A helical minibinder against a CoA-binding protein

The site on this CoA-binding protein from Actinomycetota poses a problem of mixed chemistry. Aliphatic and aromatic side chains lie among charged groups, hydroxyls and loop backbone, so a binder has to cover nonpolar surface while leaving polar atoms with a partner or with access to water.

Target sequence: MEFHDPEVIKSILTHYRSWAIVGASASQSRPSHGVMRFLDSLGYQVIPINPNGNEVLGKKCFPSLTAASSEYDIEVVDVFRKPSEVEAIALEAIAIGARAIWFQLGVVNTSAANTAKNGGLQVVMDTCPLIEIPKLGLSFDSWDKSSVQDKLRSTEEF

Starting binder, 84 residues: NRREREREEAIREVREMFRNFYEFLKRRRDRFSREEIRPLMFAAFNSAVNYIRYKLPDFSDEEYDELEEEAREELKEILRNLVQ

Computed backbone of the complex, before any changes:
Amino acid sequence: MEFHDPEVIKSILTHYRSWAIVGASASQSRPSHGVMRFLDSLGYQVIPINPNGNEVLGKKCFPSLTAASSEYDIEVVDVFRKPSEVEAIALEAIAIGARAIWFQLGVVNTSAANTAKNGGLQVVMDTCPLIEIPKLGLSFDSWDKSSVQDKLRSTEEF
Amino acid sequence: NRREREREEAIREVREMFRNFYEFLKRRRDRFSREEIRPLMFAAFNSAVNYIRYKLPDFSDEEYDELEEEAREELKEILRNLVQ
């Protein structure tokens, strides 16, 4: 299965803490809500992205990746959108300088995944941290929720 | 038949996902209280329901409803253990 390499999955989950959640929802019945809750509980910094949202899990919701990137150094773009919608998201992830893009369960678009990879991102597709973290037996004992706040975007001289 | 085997495989994967996730959370009770585990297991359920639809794209709505109900019964079994 393309873009499902266990080493890439492990690398993303262990090297990056700042995750923008595209398709974030305040509704507990949506998969994005539960995944945000899990990542937040482990000490990841979760940044909800939804054009129509105000707040999710007590966190300010941003209308776009670009808007969020002005305040946060976004490392992972985690995508909960229809496969037909994700090419534009991959292009935006590249543009903001993200390090990885993760297309969630059922979000399968090989063209978008290749676009992201060719733009220099690590890519995972059609899986979920809820599955992979337990499978890999990852430990987060050394992670501290307060240290995640230090991923705020630094001032750049460009 | 093939359809029945696909159905059985999907529910087996859901059961494994729930068990692995629950065991992960339970082993870290210093980090995950009972209050936190319950909504997290519902998160796993919602992800499983979504995954079933993508794994089995040619199933009918009635077949998806049946699989969703089976997944819900798996979740209920795990949550019964949490109350203890």

The binder engages the site through two helices and the loop between them. Each candidate carries one swap made in the parent, the best design so far, and is compared with that parent. All structures and binding outcomes here come from computation, and none is measured.

1. With p.Arg31Met, in the binder's first helix, predicted affinity is essentially unchanged. Arginine hydrogen-bonds to the backbone of target Leu42 and Phe140 and leans on Leu42. Methionine cannot donate those bonds but packs against both residues, which may compensate. The parent stays.

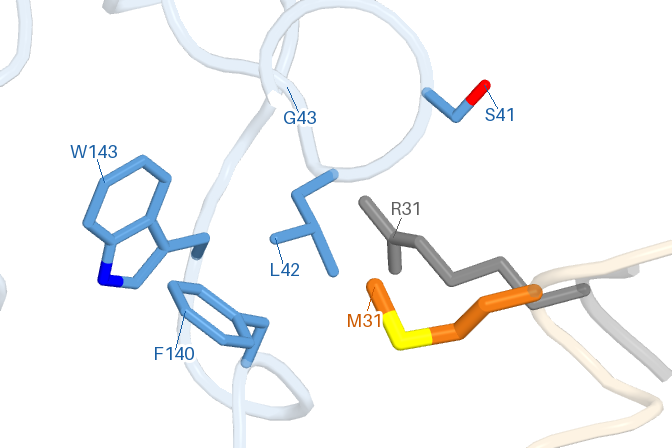
The p.Arg31Met swap near target Leu42 and Phe140, with the old side chain gray, the new one orange and target residues blue. In every panel, a dashed line is a polar contact in that particular model; only those that persist from model to model count as bonds in the text.

2. The candidate p.Arg31Leu scores about level with the parent and is not kept. Leucine gives up arginine's hydrogen bonds and only grazes target Ser41 and Leu42. Meanwhile binder Phe32 reaches target Phe38, and binder Glu36 hydrogen-bonds to target Ser41, perhaps making up the difference.

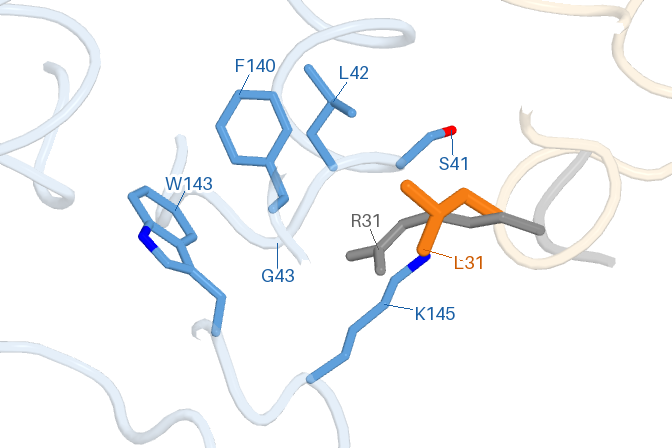
Binder p.Arg31Leu beside target Ser41, Leu42 and Phe140.

3. In the second helix, p.Asn46Gln is predicted to impair binding and is dropped. Both amides rest against target Ser29, but only asparagine hydrogen-bonds to the backbone of target Gln28. The extra methylene probably carries the amide out of position.

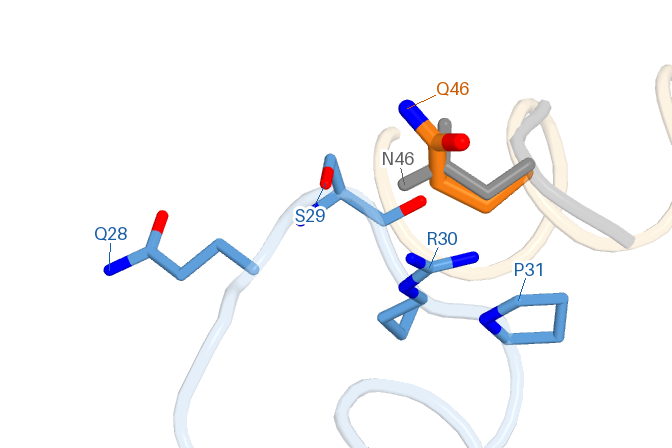
The p.Asn46Gln swap with target Gln28 and Ser29.

4. The first-helix candidate p.Phe24Ile is expected to be a much weaker binder, and the parent stands. Phenylalanine spans a hydrophobic patch formed by target Phe38, Leu42, Ile133 and Pro134. With isoleucine, no reliable bound arrangement emerges. A shorter, branched side chain presumably cannot cover what the flat ring does.

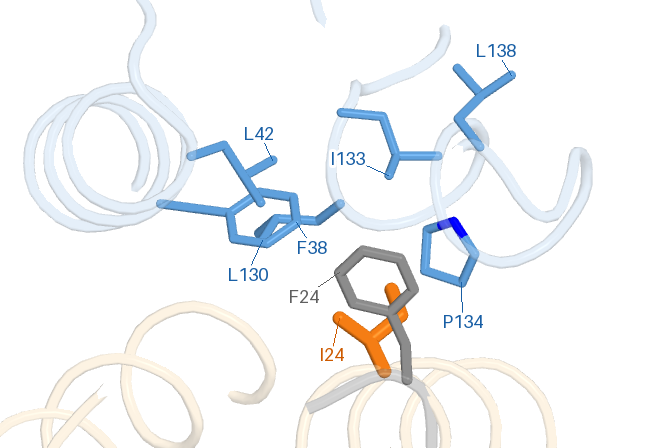
The p.Phe24Ile variant laid onto the parent's pose, among target Phe38, Leu42, Ile133 and Pro134.

5. Predicted affinity is higher with p.Pro39Asp, in the second helix. Proline simply lies against target Arg37, whereas aspartate keeps that contact and adds a salt bridge. Pairing a carboxylate with the positive guanidinium group is the likely source of the gain. This candidate becomes the parent.

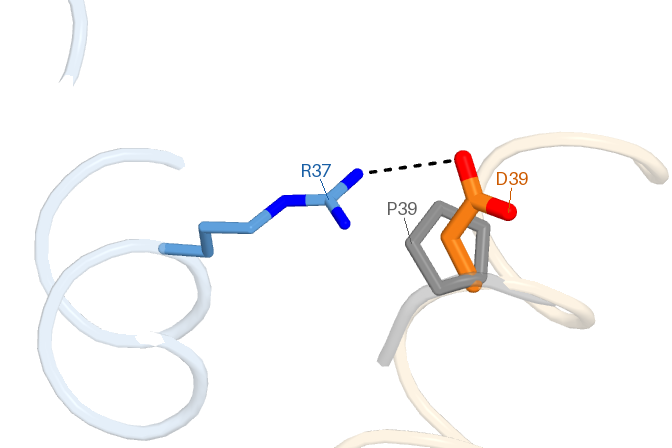
Binder p.Pro39Asp next to target Arg37.

6. One helical turn along, p.Ala43Tyr scores far below the parent and is discarded. Alanine sits against target Gly34, where the absence of a side chain allows close approach. Tyrosine touches target Gln28, His33 and Gly34, but the binder shifts. Its Arg28 loses a hydrogen bond to the backbone of target Leu138, and its Arg31 and Asp39 lose their packing on target Leu42 and Arg37, respectively. The ring appears too large for the space.

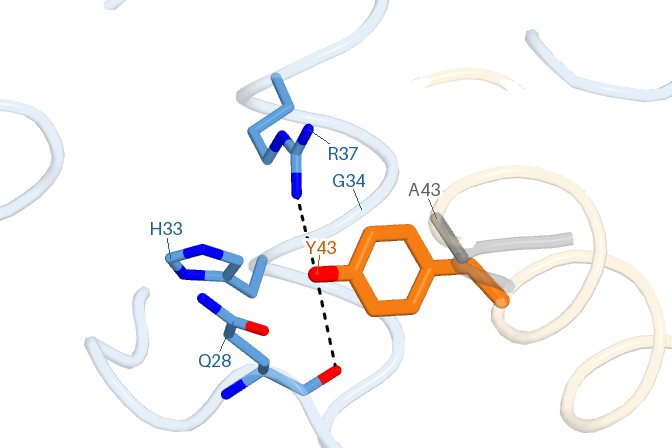
The p.Ala43Tyr swap with target Gln28, His33, Gly34 and Arg37.

7. The swap p.Arg28Ile, in the first helix, is predicted to impair binding severely and is not retained. Arginine reaches the backbone of target Leu138, while isoleucine finds no stable contact. Binder Phe21 also leaves target Leu130, and binder Arg31 loses its hold on target Leu42. New contacts from binder Asn20 to target Pro134 and Lys135, and from binder Arg27 to target Gly137, do not offset the change. A short side chain branched near the backbone may fit this position poorly.

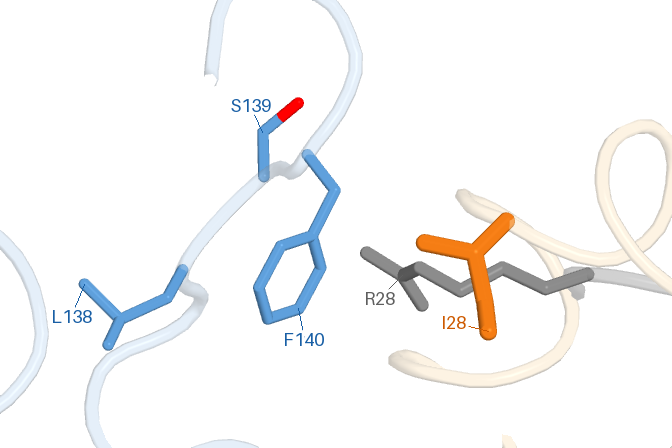
Binder p.Arg28Ile near target Leu138, Ser139 and Phe140.

8. With p.Ser47Val, in the second helix, the candidate is expected to be a stronger binder. Serine scarcely reaches target Pro31 and Leu130. Valine packs against that proline, and binder Met17 and Ala44 now meet the leucine. Replacing a hydroxyl with slightly more nonpolar bulk plausibly tightens this hydrophobic region. Val47 joins Asp39 in the parent.

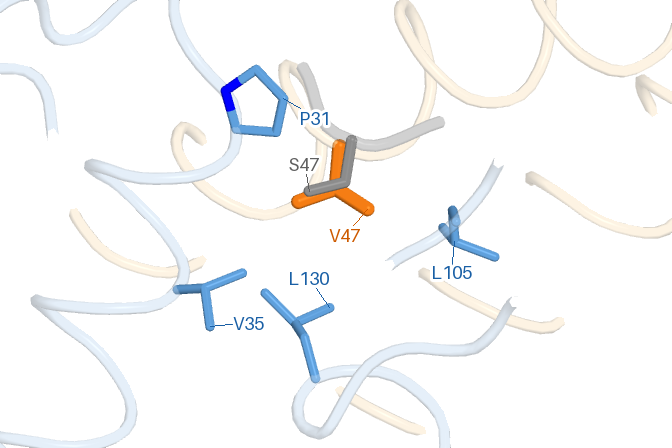
The p.Ser47Val swap among target Pro31, Val35, Leu105 and Leu130.

9. Predicted affinity is far lower for p.Leu40Arg, also in the second helix, so leucine remains. It packs against target Arg37 and Phe38, and with arginine in its place the model finds no dependable pose. The swap probably spoils a hydrophobic contact while bringing two positive charges together.

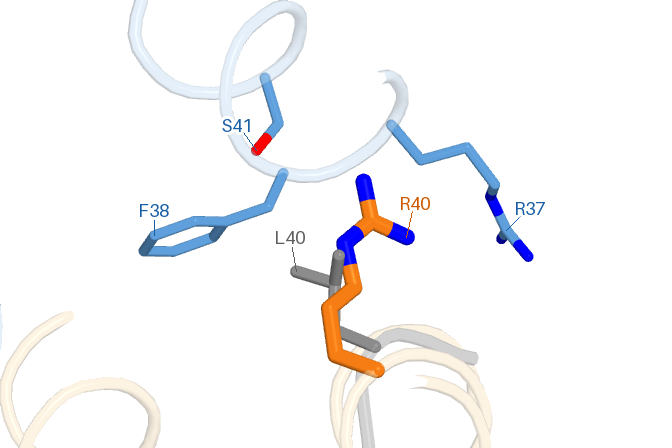
Binder p.Leu40Arg facing target Arg37, Phe38 and Ser41.

10. The swap p.Arg31His makes no appreciable difference to predicted binding and is not carried forward. Histidine hydrogen-bonds to the backbone of target Ser41, replacing arginine's contacts with target Leu42 and Phe140. Together with methionine and leucine, it suggests that this position accepts quite different chemistries.

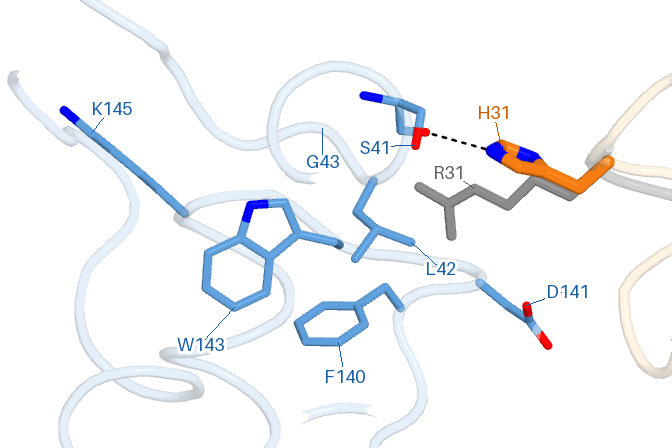
The p.Arg31His swap with target Ser41, Leu42 and Phe140.

11. In the binder's connecting loop, p.Phe32Asn scores on a par with the parent, which stays. Phenylalanine packs on target Leu42, but asparagine has no lasting partner. Binder Arg31 also leaves that leucine, while binder Arg28 trades its bond to target Leu138 for packing on it. The phenylalanine contact thus seems replaceable.

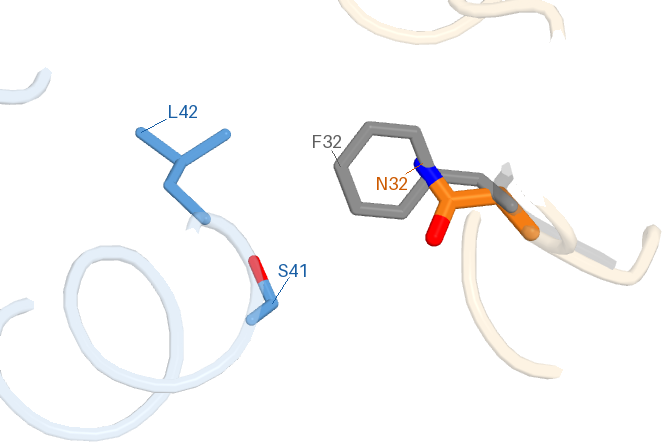
Binder p.Phe32Asn beside target Ser41 and Leu42.

12. For p.Arg28Met, predicted affinity holds roughly steady, and the parent is retained. Methionine loses the backbone bond to target Leu138 and only brushes target Leu42, Phe140 and Asp141. Binder Asn20 gains target Pro134 and Lys135, and binder Phe21 gains the same proline. Binder Met17 and Ala44 leave target Leu130, and binder Val47 leaves target Pro31. Since isoleucine and methionine both lack the hydrogen bond, its loss alone cannot explain the isoleucine result. Length and flexibility may matter more.

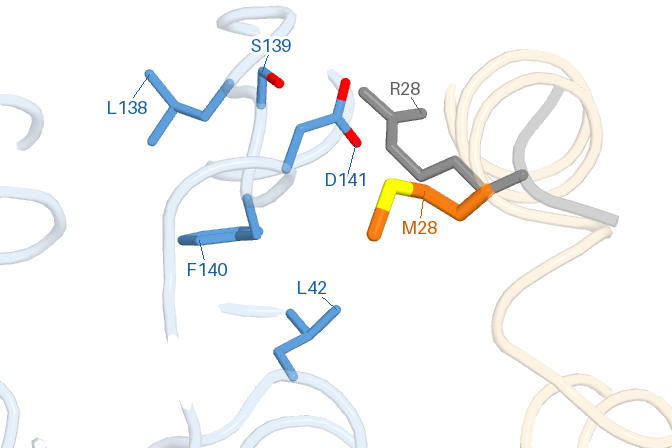
The p.Arg28Met swap near target Leu42, Leu138, Phe140 and Asp141.

13. The loop swap p.Phe32Tyr is predicted to improve binding. The ring moves from target Leu42 to target Ser41, where it both packs and forms a hydrogen bond. Binder Arg28 settles on target Leu42, and binder Asn20 meets target Pro134 and Lys135. Binder Arg28 and Arg31 lose backbone bonds to target Leu138 and Leu42, respectively, and binder Met17 leaves target Leu130. Tyrosine may succeed by holding a hydroxyl at a reach that neither phenylalanine nor asparagine offers. It enters the parent.

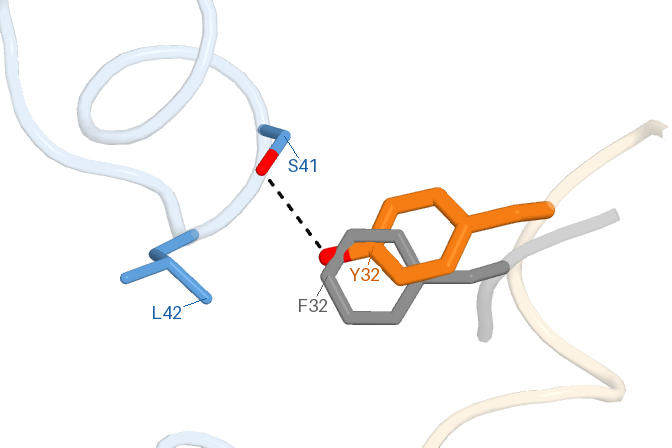
Binder p.Phe32Tyr with target Ser41 and Leu42.

14. The first-helix candidate p.Asn20Trp is expected to be a far weaker binder and is set aside. Asparagine rests on target Pro134 and Lys135. Tryptophan reaches target Phe38, Leu42, Ile133, Pro134 and Phe140 and hydrogen-bonds to the backbone of target Leu138. However, the binder moves, and its Phe24 loses target Phe38, Ile133 and Pro134. New contacts from binder Met17, Arg27 and Arg28, including a salt bridge from Arg27 to target Asp141, do not rescue it. The indole apparently competes for a patch that Phe24 already fills well.

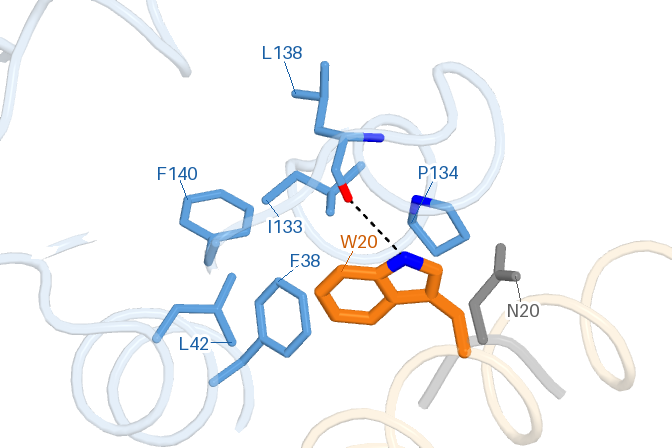
The p.Asn20Trp swap, with the old binder laid onto the new pose, among target Phe38, Leu42, Ile133, Pro134, Leu138 and Phe140.

15. With p.Asn50Met, in the second helix, the candidate scores much like the parent and is not adopted. In this parent, asparagine packs on target Pro31. Methionine keeps that contact and adds target Leu105, and the contacts do not show why this brings no gain.

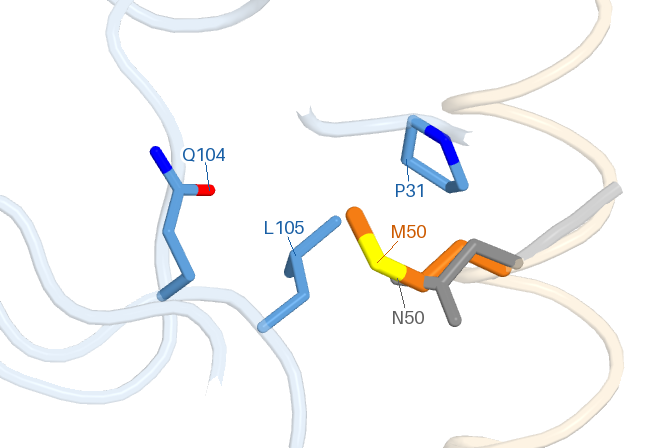
Binder p.Asn50Met near target Pro31, Gln104 and Leu105.

16. Made in the present parent, p.Phe24Ile gives a much lower predicted affinity and is rejected. The ring now covers target Phe140 as well as Phe38, Leu42, Ile133 and Pro134, and isoleucine again yields no trustworthy pose. The gains elsewhere evidently cannot substitute for this aromatic anchor.

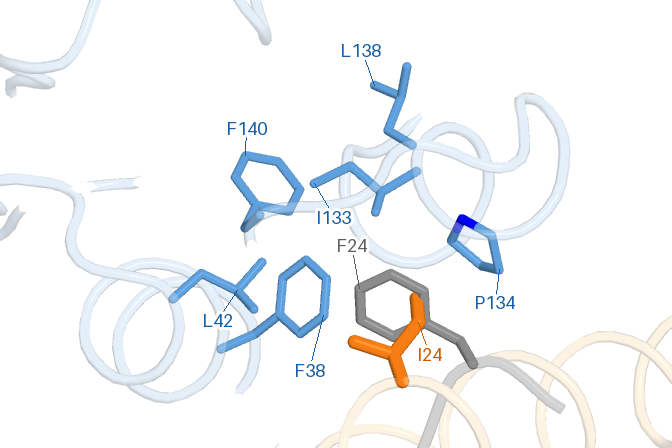
The p.Phe24Ile swap among target Phe38, Leu42, Ile133, Pro134 and Phe140.

The best design overall is candidate 13, carrying p.Pro39Asp, p.Ser47Val and p.Phe32Tyr. Its predicted binding is far stronger than that of the starting design, and its interface is modelled with confidence.

Final binder: NRREREREEAIREVREMFRNFYEFLKRRRDRYSREEIRDLMFAAFNVAVNYIRYKLPDFSDEEYDELEEEAREELKEILRNLVQ

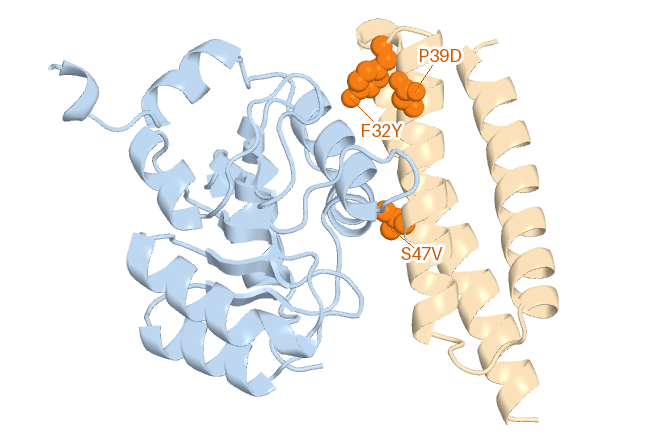
The whole final complex, with the target pale blue, the binder pale orange and side chains that differ from the start as orange spheres.

For this target, the predictions favor a hydrophobic core built from binder Phe24, on the patch around target Phe38 and Pro134, and binder Leu40, against target Arg37 and Phe38. Binder position 43 is best kept small opposite target Gly34. Position 47 suits a compact nonpolar residue such as valine, which in the final model lies against target Cys128, Leu130 and Ile131.

Around that core, the predictions favor polar groups with the right reach: binder Asp39 for target Arg37, binder Tyr32 for target Ser41, and binder Asn46 for the backbone of target Gln28. Binder position 31 is permissive, position 50 accepts asparagine or methionine, and position 28 accepts long, flexible arginine or methionine. They argue against isoleucine at binder positions 24 and 28, positive charge at 40, a longer amide at 46, and bulky rings at 20 or 43, whose added contacts come with a displaced binder.